Q: What is the target?

A: A lipoyl-binding domain-containing protein from Lactobacillaceae. The site spans strand residues, adjoining loops and a short helical stretch. The structures are predictions, and every binding outcome is computed from them rather than measured.

Q: The target sequence is: MNEATYFWTKEIDGKTRVGLTKAGQDELGSIKFANLPSVGDQVTAGKTLMSVEAEKAVSDIDSPVSGKIVAVNPQLDNDFDALNGEAEADAWLVDVQPA

The starting nanobody is: DVQLVESGGGLVQAGGSLRLSCAASGFTVYDSTMYWGRQAPGKGREWVSGIRKGTDRTLYASSVKGRFTISRDNAKNTLYLQMNNLKPEDTALYYCVKFRDFDDLQTSGGGGSAYWGQGTQVTVSS

The two are predicted to dock like this:
């Protein structure tokens, strides 16, 4: 996907997991805090999934997919190290159930 | 209209304490993810502490953990930052920030992602 070079997606039991690639992490810089979506929220591709306080500014992370949020990475309740680390598989944001 | 008005800054000697207030209007602080940031002269901004919407979940920068406490008073619609054992390195303009609500971001299609206060100056002398 073109502007989706910042994201990866993975199908898990009929749901789409959305995460950040290393390129996406590098584009945002060090994430310090975020406004996370809630389970049950409806997200539209190209609209803001979440906002982050990052190294330079508050930045919007737009969703690469549309659907209902069915999970949010529970590690993000405690800290954002998973979004700043080397392991791309740990840098996931949400699971989305397509319409 | 969303407004954020910080107060409680001032001059304090090292080891002292201050409590900052962020009086909010146009939204409910309990339903908003909010944080304190600071900026020292000639330096970049630094995130200090945040509190999550709808919970008492709080997070702190390592430089302030154990010394600063973020809290809110839902009846007064006010966010607080209690700062203890202040150091000269804590000297900065302190500002509160409110992220825009998810529903607002879905319908508005643009604009900034957060609302900012003007800040309150904290100066810690040795």

Numbering runs sequentially along each chain, not by an antibody scheme, and all edits are to the nanobody. What does the opening round, G50M/L59Y, do?

A: In CDR2, G50 grazes target F33, while L59 lies against target F33, N78 and F80. Predicted binding is much weaker, and no reliable pose emerges. Both replacements add bulk near target F33, so crowding is plausible.

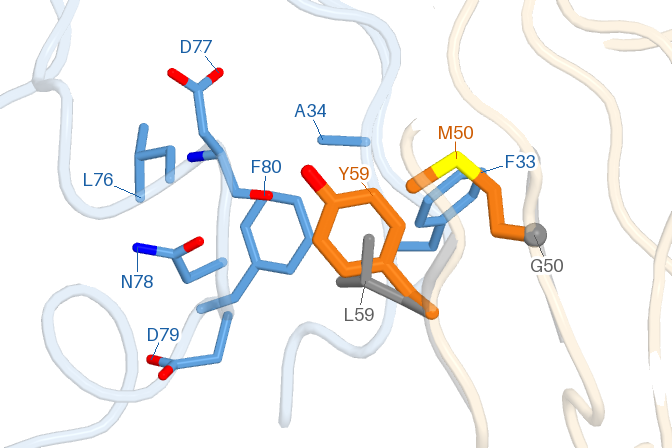
G50M/L59Y laid onto the earlier pose near target F33, N78 and F80, with old side chains gray, new ones orange and target residues blue. These views use one predicted model apiece and draw its polar contacts as dashes; the text goes by what most predictions agree on, which may be fewer bonds.

Q: What about T33Q/Y35T in CDR1?

A: T33 touches target F33 and hydrogen-bonds to target N35; Y35 touches target F33 and hydrogen-bonds to target E53. The variant is expected to be a weaker binder. Glutamine bonds to the backbone of target A34 instead, and framework R45 loses its salt bridge to target E53. Threonine keeps the tyrosine's partners but probably covers them less fully.

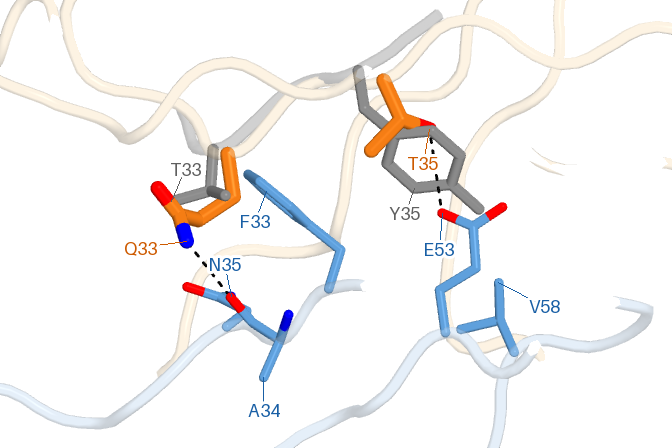
T33Q/Y35T beside target F33, A34, N35 and E53.

Q: And M34V/R57A/R100K?

A: M34 in CDR1 brushes target F33, R57 in CDR2 hydrogen-bonds to target N78, and R100 in CDR3 bonds through its backbone to target N35. Predicted binding is weaker. Valine and lysine preserve the old contacts, but alanine only skims target D77. Losing reach toward that helix may be the cost.

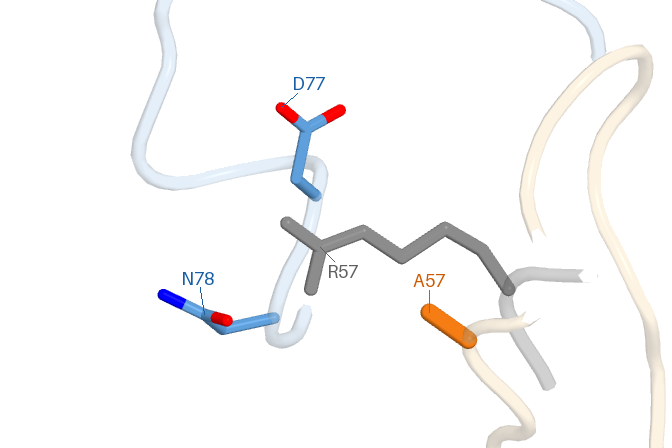
R57A near target D77 and N78.

Q: How does Y35F/L105H fare?

A: Y35 contacts target F33 and E53, and L105 in CDR3 rests on target T48. The pair is predicted to be advantageous and becomes the working design. Phenylalanine gives up the hydrogen bond to target E53 but adds target V58, suggesting that the ring matters more than the hydroxyl. Histidine finds no lasting contact here, while the nanobody's F102 moves from target D41, Q42 and V43 toward N35, T48 and M50. Either edit could be responsible.

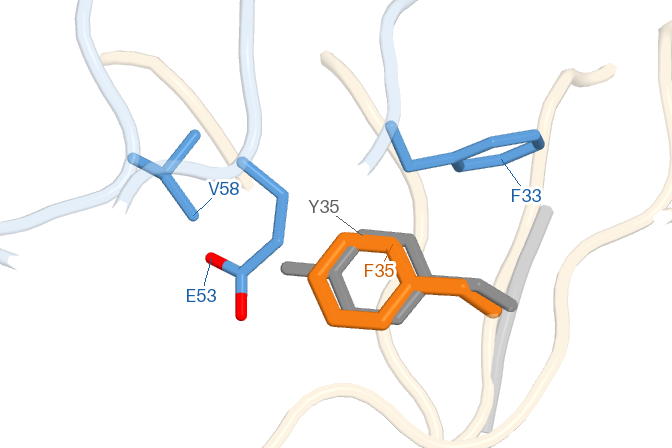
Y35F among target F33, E53 and V58.

Q: What happens with M34L/G50F/I51W?

A: All three original residues, in CDR1 and CDR2, only skim target F33. The combination is predicted to be severely damaging, leaving no dependable complex. Two new rings may overfill the space or disturb the nanobody's own core.

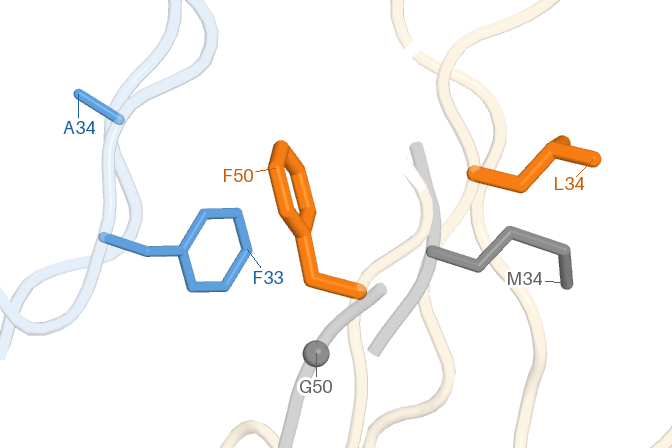
M34L and G50F near target F33 and A34.

Q: And R57Y/F99S/F102Y?

A: R57 now lightly touches target D77 and N78. In CDR3, F99 lies across target F33, A34, N35, S51, V52 and V58, and F102 meets target N35, L36, P37, T48 and M50. Predicted binding is far weaker, with the placement uncertain. Serine cannot cover what the F99 ring does, which is a likely cause, though both tyrosines could contribute.

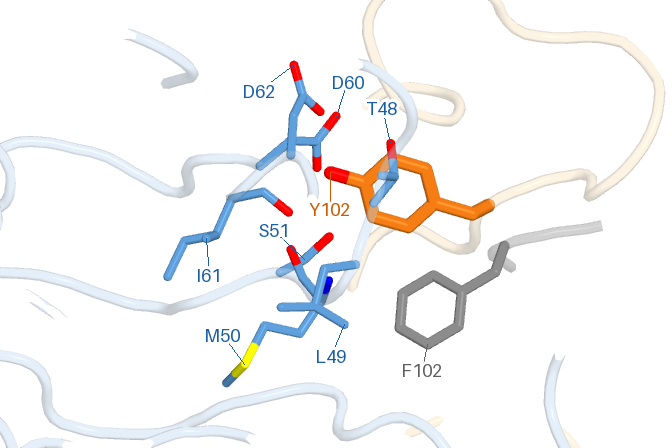
F102Y laid onto the earlier pose near target T48, L49 and M50.

Q: What follows from F35V/R52Y?

A: F35 sits against target F33, E53 and V58, and R52 in CDR2 now forms a salt bridge with target D77. A much weaker binder is expected, and no trustworthy pose is found. Valine may leave a gap over the strands, while tyrosine replaces a charge pair with a rigid ring.

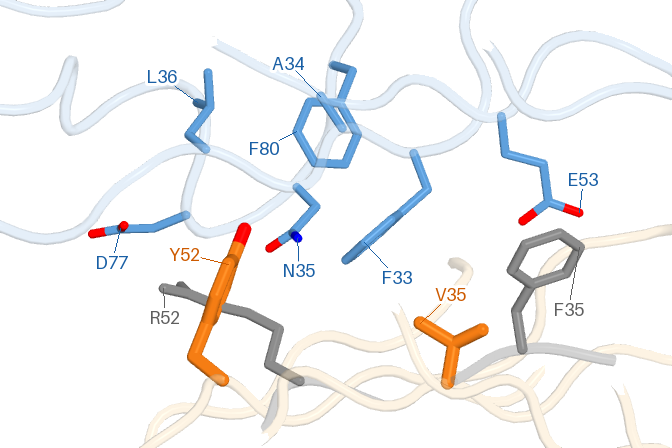
F35V/R52Y near target F33, E53 and D77.

Q: What about T33K/F99Y?

A: T33 hydrogen-bonds to target N35, beside the strand surface covered by F99. The edits are predicted to be strongly damaging, and the nanobody has no well-defined position. A long, charged lysine and an added hydroxyl may both be hard to bury there.

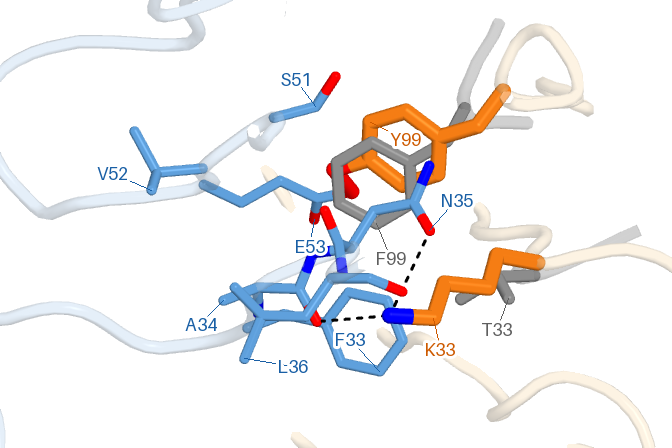
T33K/F99Y near target F33, N35, S51 and V52.

Q: How does G50M/I51F turn out?

A: These CDR2 neighbours make only glancing contact with target F33. Predicted binding is much weaker, without a credible docked structure. Each enlargement of G50 so far has gone this way, hinting that glycine's value is the room it leaves.

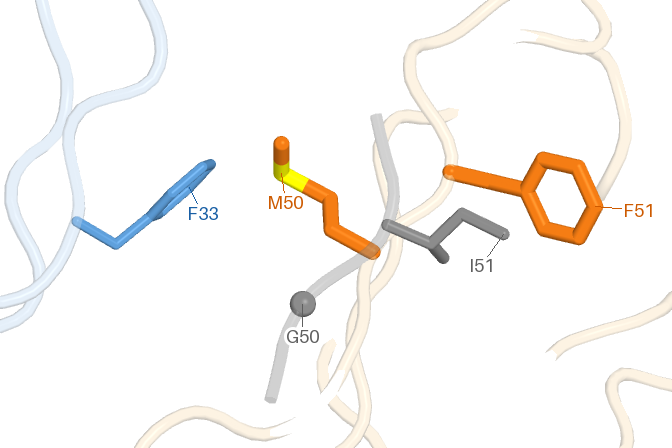
G50M/I51F beside target F33.

Q: And K53H/L59K/S113I?

A: K53 in CDR2 brushes target N35 and L36, L59 leans on target F33, and S113 in CDR3 touches target V58 and hydrogen-bonds to target D60. This is expected to be a far weaker binder. Histidine remains peripheral, and the new lysine bonds to the backbone of target N78. Isoleucine meets target V58, S59 and D60 without the hydrogen bond, possibly leaving that carboxylate poorly satisfied.

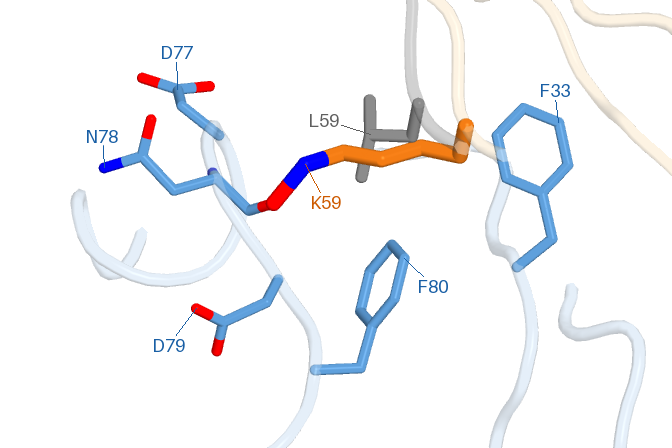
L59K near target F33 and N78.

Q: What does F35K/L59D/S113R do?

A: F35 and L59 both contact target F33, and S113 bonds to target D60. Predicted binding is much weaker, and the pose shifts. Lysine forms a salt bridge with target E53 but leaves target F33 and V58; aspartate still touches target F33, and arginine finds no steady partner. The nanobody's F99 also loses target A34 and V52. One new charge pair apparently cannot make up for the lost nonpolar contact.

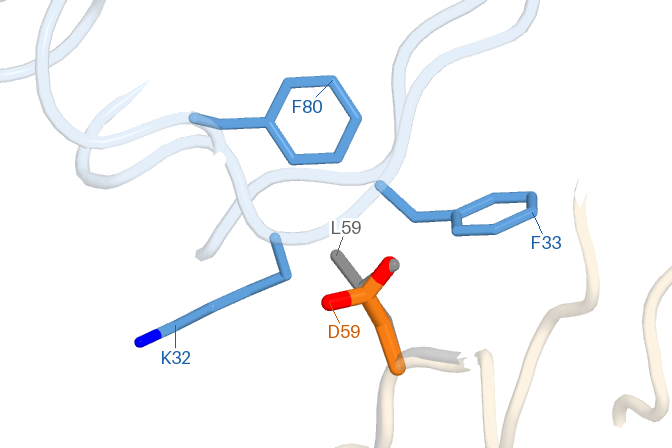
L59D near target K32, F33 and F80, with the old binder laid onto the new pose.

Q: What about T33Y/R52L?

A: T33 supplies a hydrogen bond to target N35, and R52 the salt bridge to target D77. Replacing them is predicted to be heavily damaging. Tyrosine spreads over target F33 through L36, leucine reaches target F33 and F80, and the nanobody's F102 slides away from target N35, T48 and M50. Both polar links disappear, and the extra bulk may displace CDR3.

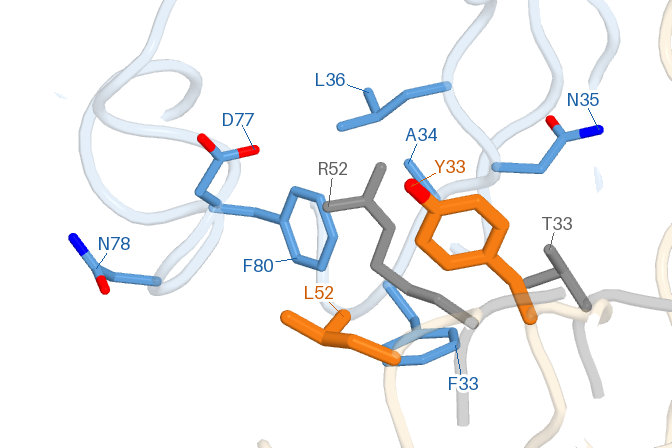
T33Y/R52L near target F33, N35, D77 and F80.

Q: And T33Q/L59A/F99Y?

A: All three original residues touch target F33, with T33 and F99 also meeting target N35. The variant is expected to be a much weaker binder, in an altered pose. Glutamine bonds to target E53, tyrosine bonds to the backbone of target V52, and alanine touches target K32 and F33. Positions 33 and 99 both leave target F33, as do the nanobody's F35 and W47, so the aromatic cluster seems to come apart.

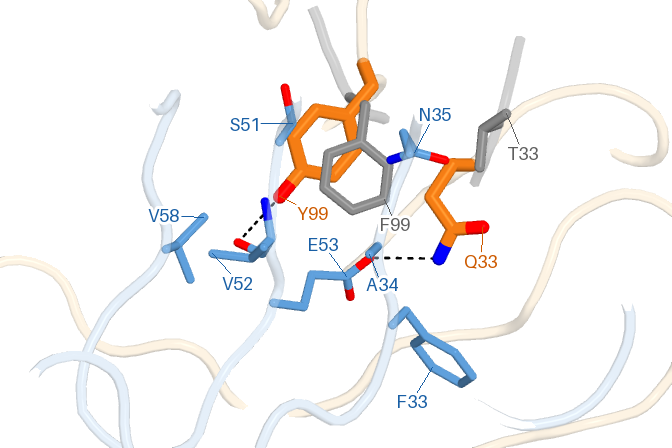
T33Q and F99Y near target F33, N35, V52 and E53.

Q: How does G50F/R52L fare?

A: G50 lies just at the edge of target F33, and R52 pairs with target D77. Predicted binding is far weaker, and no convincing arrangement results. A ring at position 50 again suggests crowding, though the leucine may share the blame.

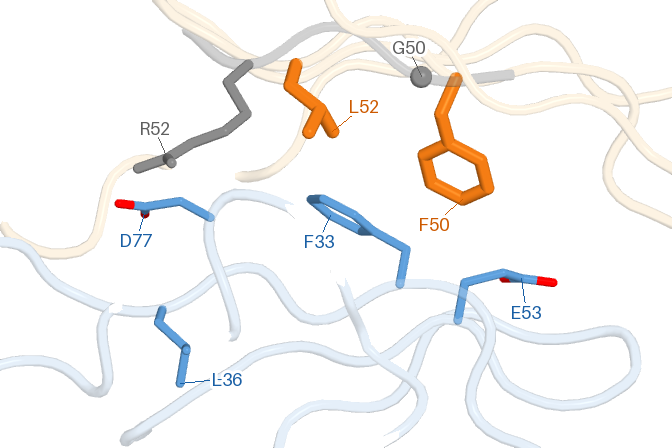
G50F/R52L near target F33 and D77.

Q: What comes of R52F/F99Y/F102Y?

A: R52 holds target D77, F99 covers the strands, and F102 sits by target P37, T48 and M50. The set is predicted to be very damaging. The new phenylalanine contacts target F33 and F80. The tyrosine at 99 bonds to the backbone of target E53 but loses target V52, and the one at 102 moves to target D41, V43 and L49, bonding to the Q42 backbone. The hydroxyls may draw the rings out of better positions.

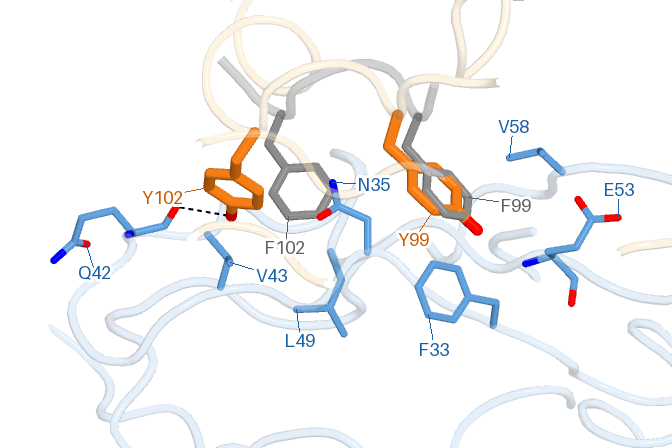
F99Y and F102Y near target F33, Q42, V43 and E53.

Q: And R52S/R57I/L59Q, all in CDR2?

A: R52 makes the salt bridge to target D77, R57 grazes target D77 and N78, and L59 rests on target F33. Predicted binding is stronger, and this becomes the working design. Serine merely brushes target F33, isoleucine settles against target D77, and glutamine keeps target F33 while hydrogen-bonding to the backbone of target L76 and D77. The nanobody's K53 gains bonds to target N35 and the L36 backbone. The salt bridge is thus dispensable in this setting. A small residue at 52 may let its neighbours approach, but no edit can be credited alone.

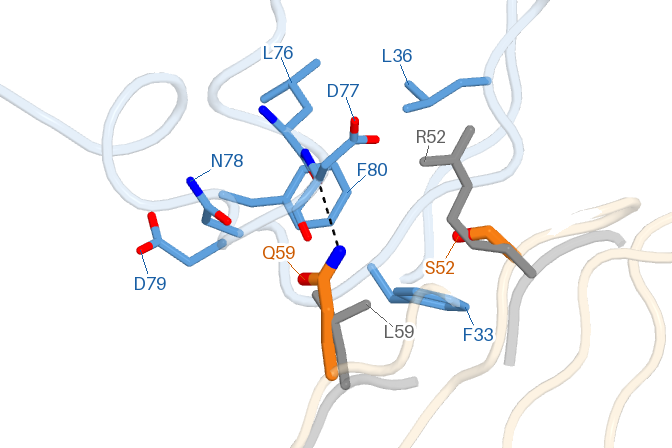
R52S and L59Q near target F33, L76 and D77.

Q: What about G50M/S52N?

A: G50 and S52 each touch target F33 only lightly. A much weaker binder is expected, with no reliable pose. Both edits enlarge small residues beside that ring, which again fits a shortage of space.

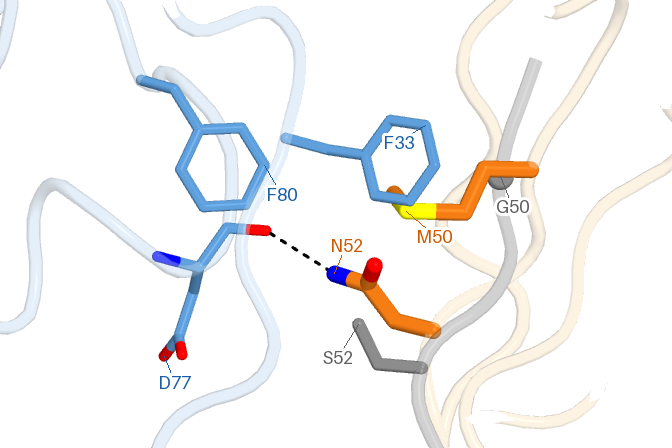
G50M/S52N near target F33, D77 and F80.

Q: Which design is best overall?

A: The one carrying Y35F/R52S/R57I/L59Q/L105H. Its predicted binding is much stronger than the starting nanobody's, and its modelled interface is confident. In this structure, its H105 also hydrogen-bonds to target T48. Its sequence is: DVQLVESGGGLVQAGGSLRLSCAASGFTVYDSTMFWGRQAPGKGREWVSGISKGTDITQYASSVKGRFTISRDNAKNTLYLQMNNLKPEDTALYYCVKFRDFDDHQTSGGGGSAYWGQGTQVTVSS

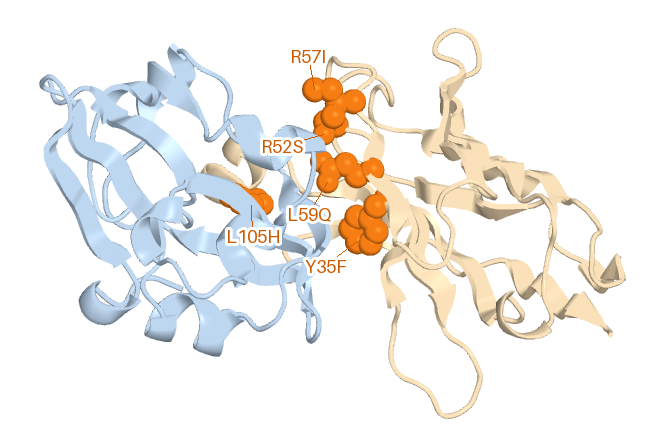
The whole final complex, with the target pale blue, the binder pale orange and side chains that differ from the start as orange spheres.

Q: What does this target want from a binder?

A: The predictions favor an aromatic cluster around target F33, supplied by the nanobody's F35, W47 and F99. Its F99 and W116 cover target V58, and its F102 lies against the loops around target P37 and T48. Neatly fitting polar groups surround these rings: the nanobody's T33, K53 and R100 backbone bond to target N35, its S113 to target D60, and its H105 to target T48. Toward the helix, the favored combination is a small serine at 52, a nonpolar isoleucine at 57 and a glutamine at 59 that reaches the target backbone.

The predictions disfavor enlarging the nanobody's G50, putting longer residues at 33, removing the ring at 35, placing large hydrophobic residues at 52, or replacing F99, even with tyrosine. Since edits always come in groups, these are patterns rather than isolated effects. Overall, they favor keeping the rings seated and leaving room for target F33 over adding bulk or charge pairs.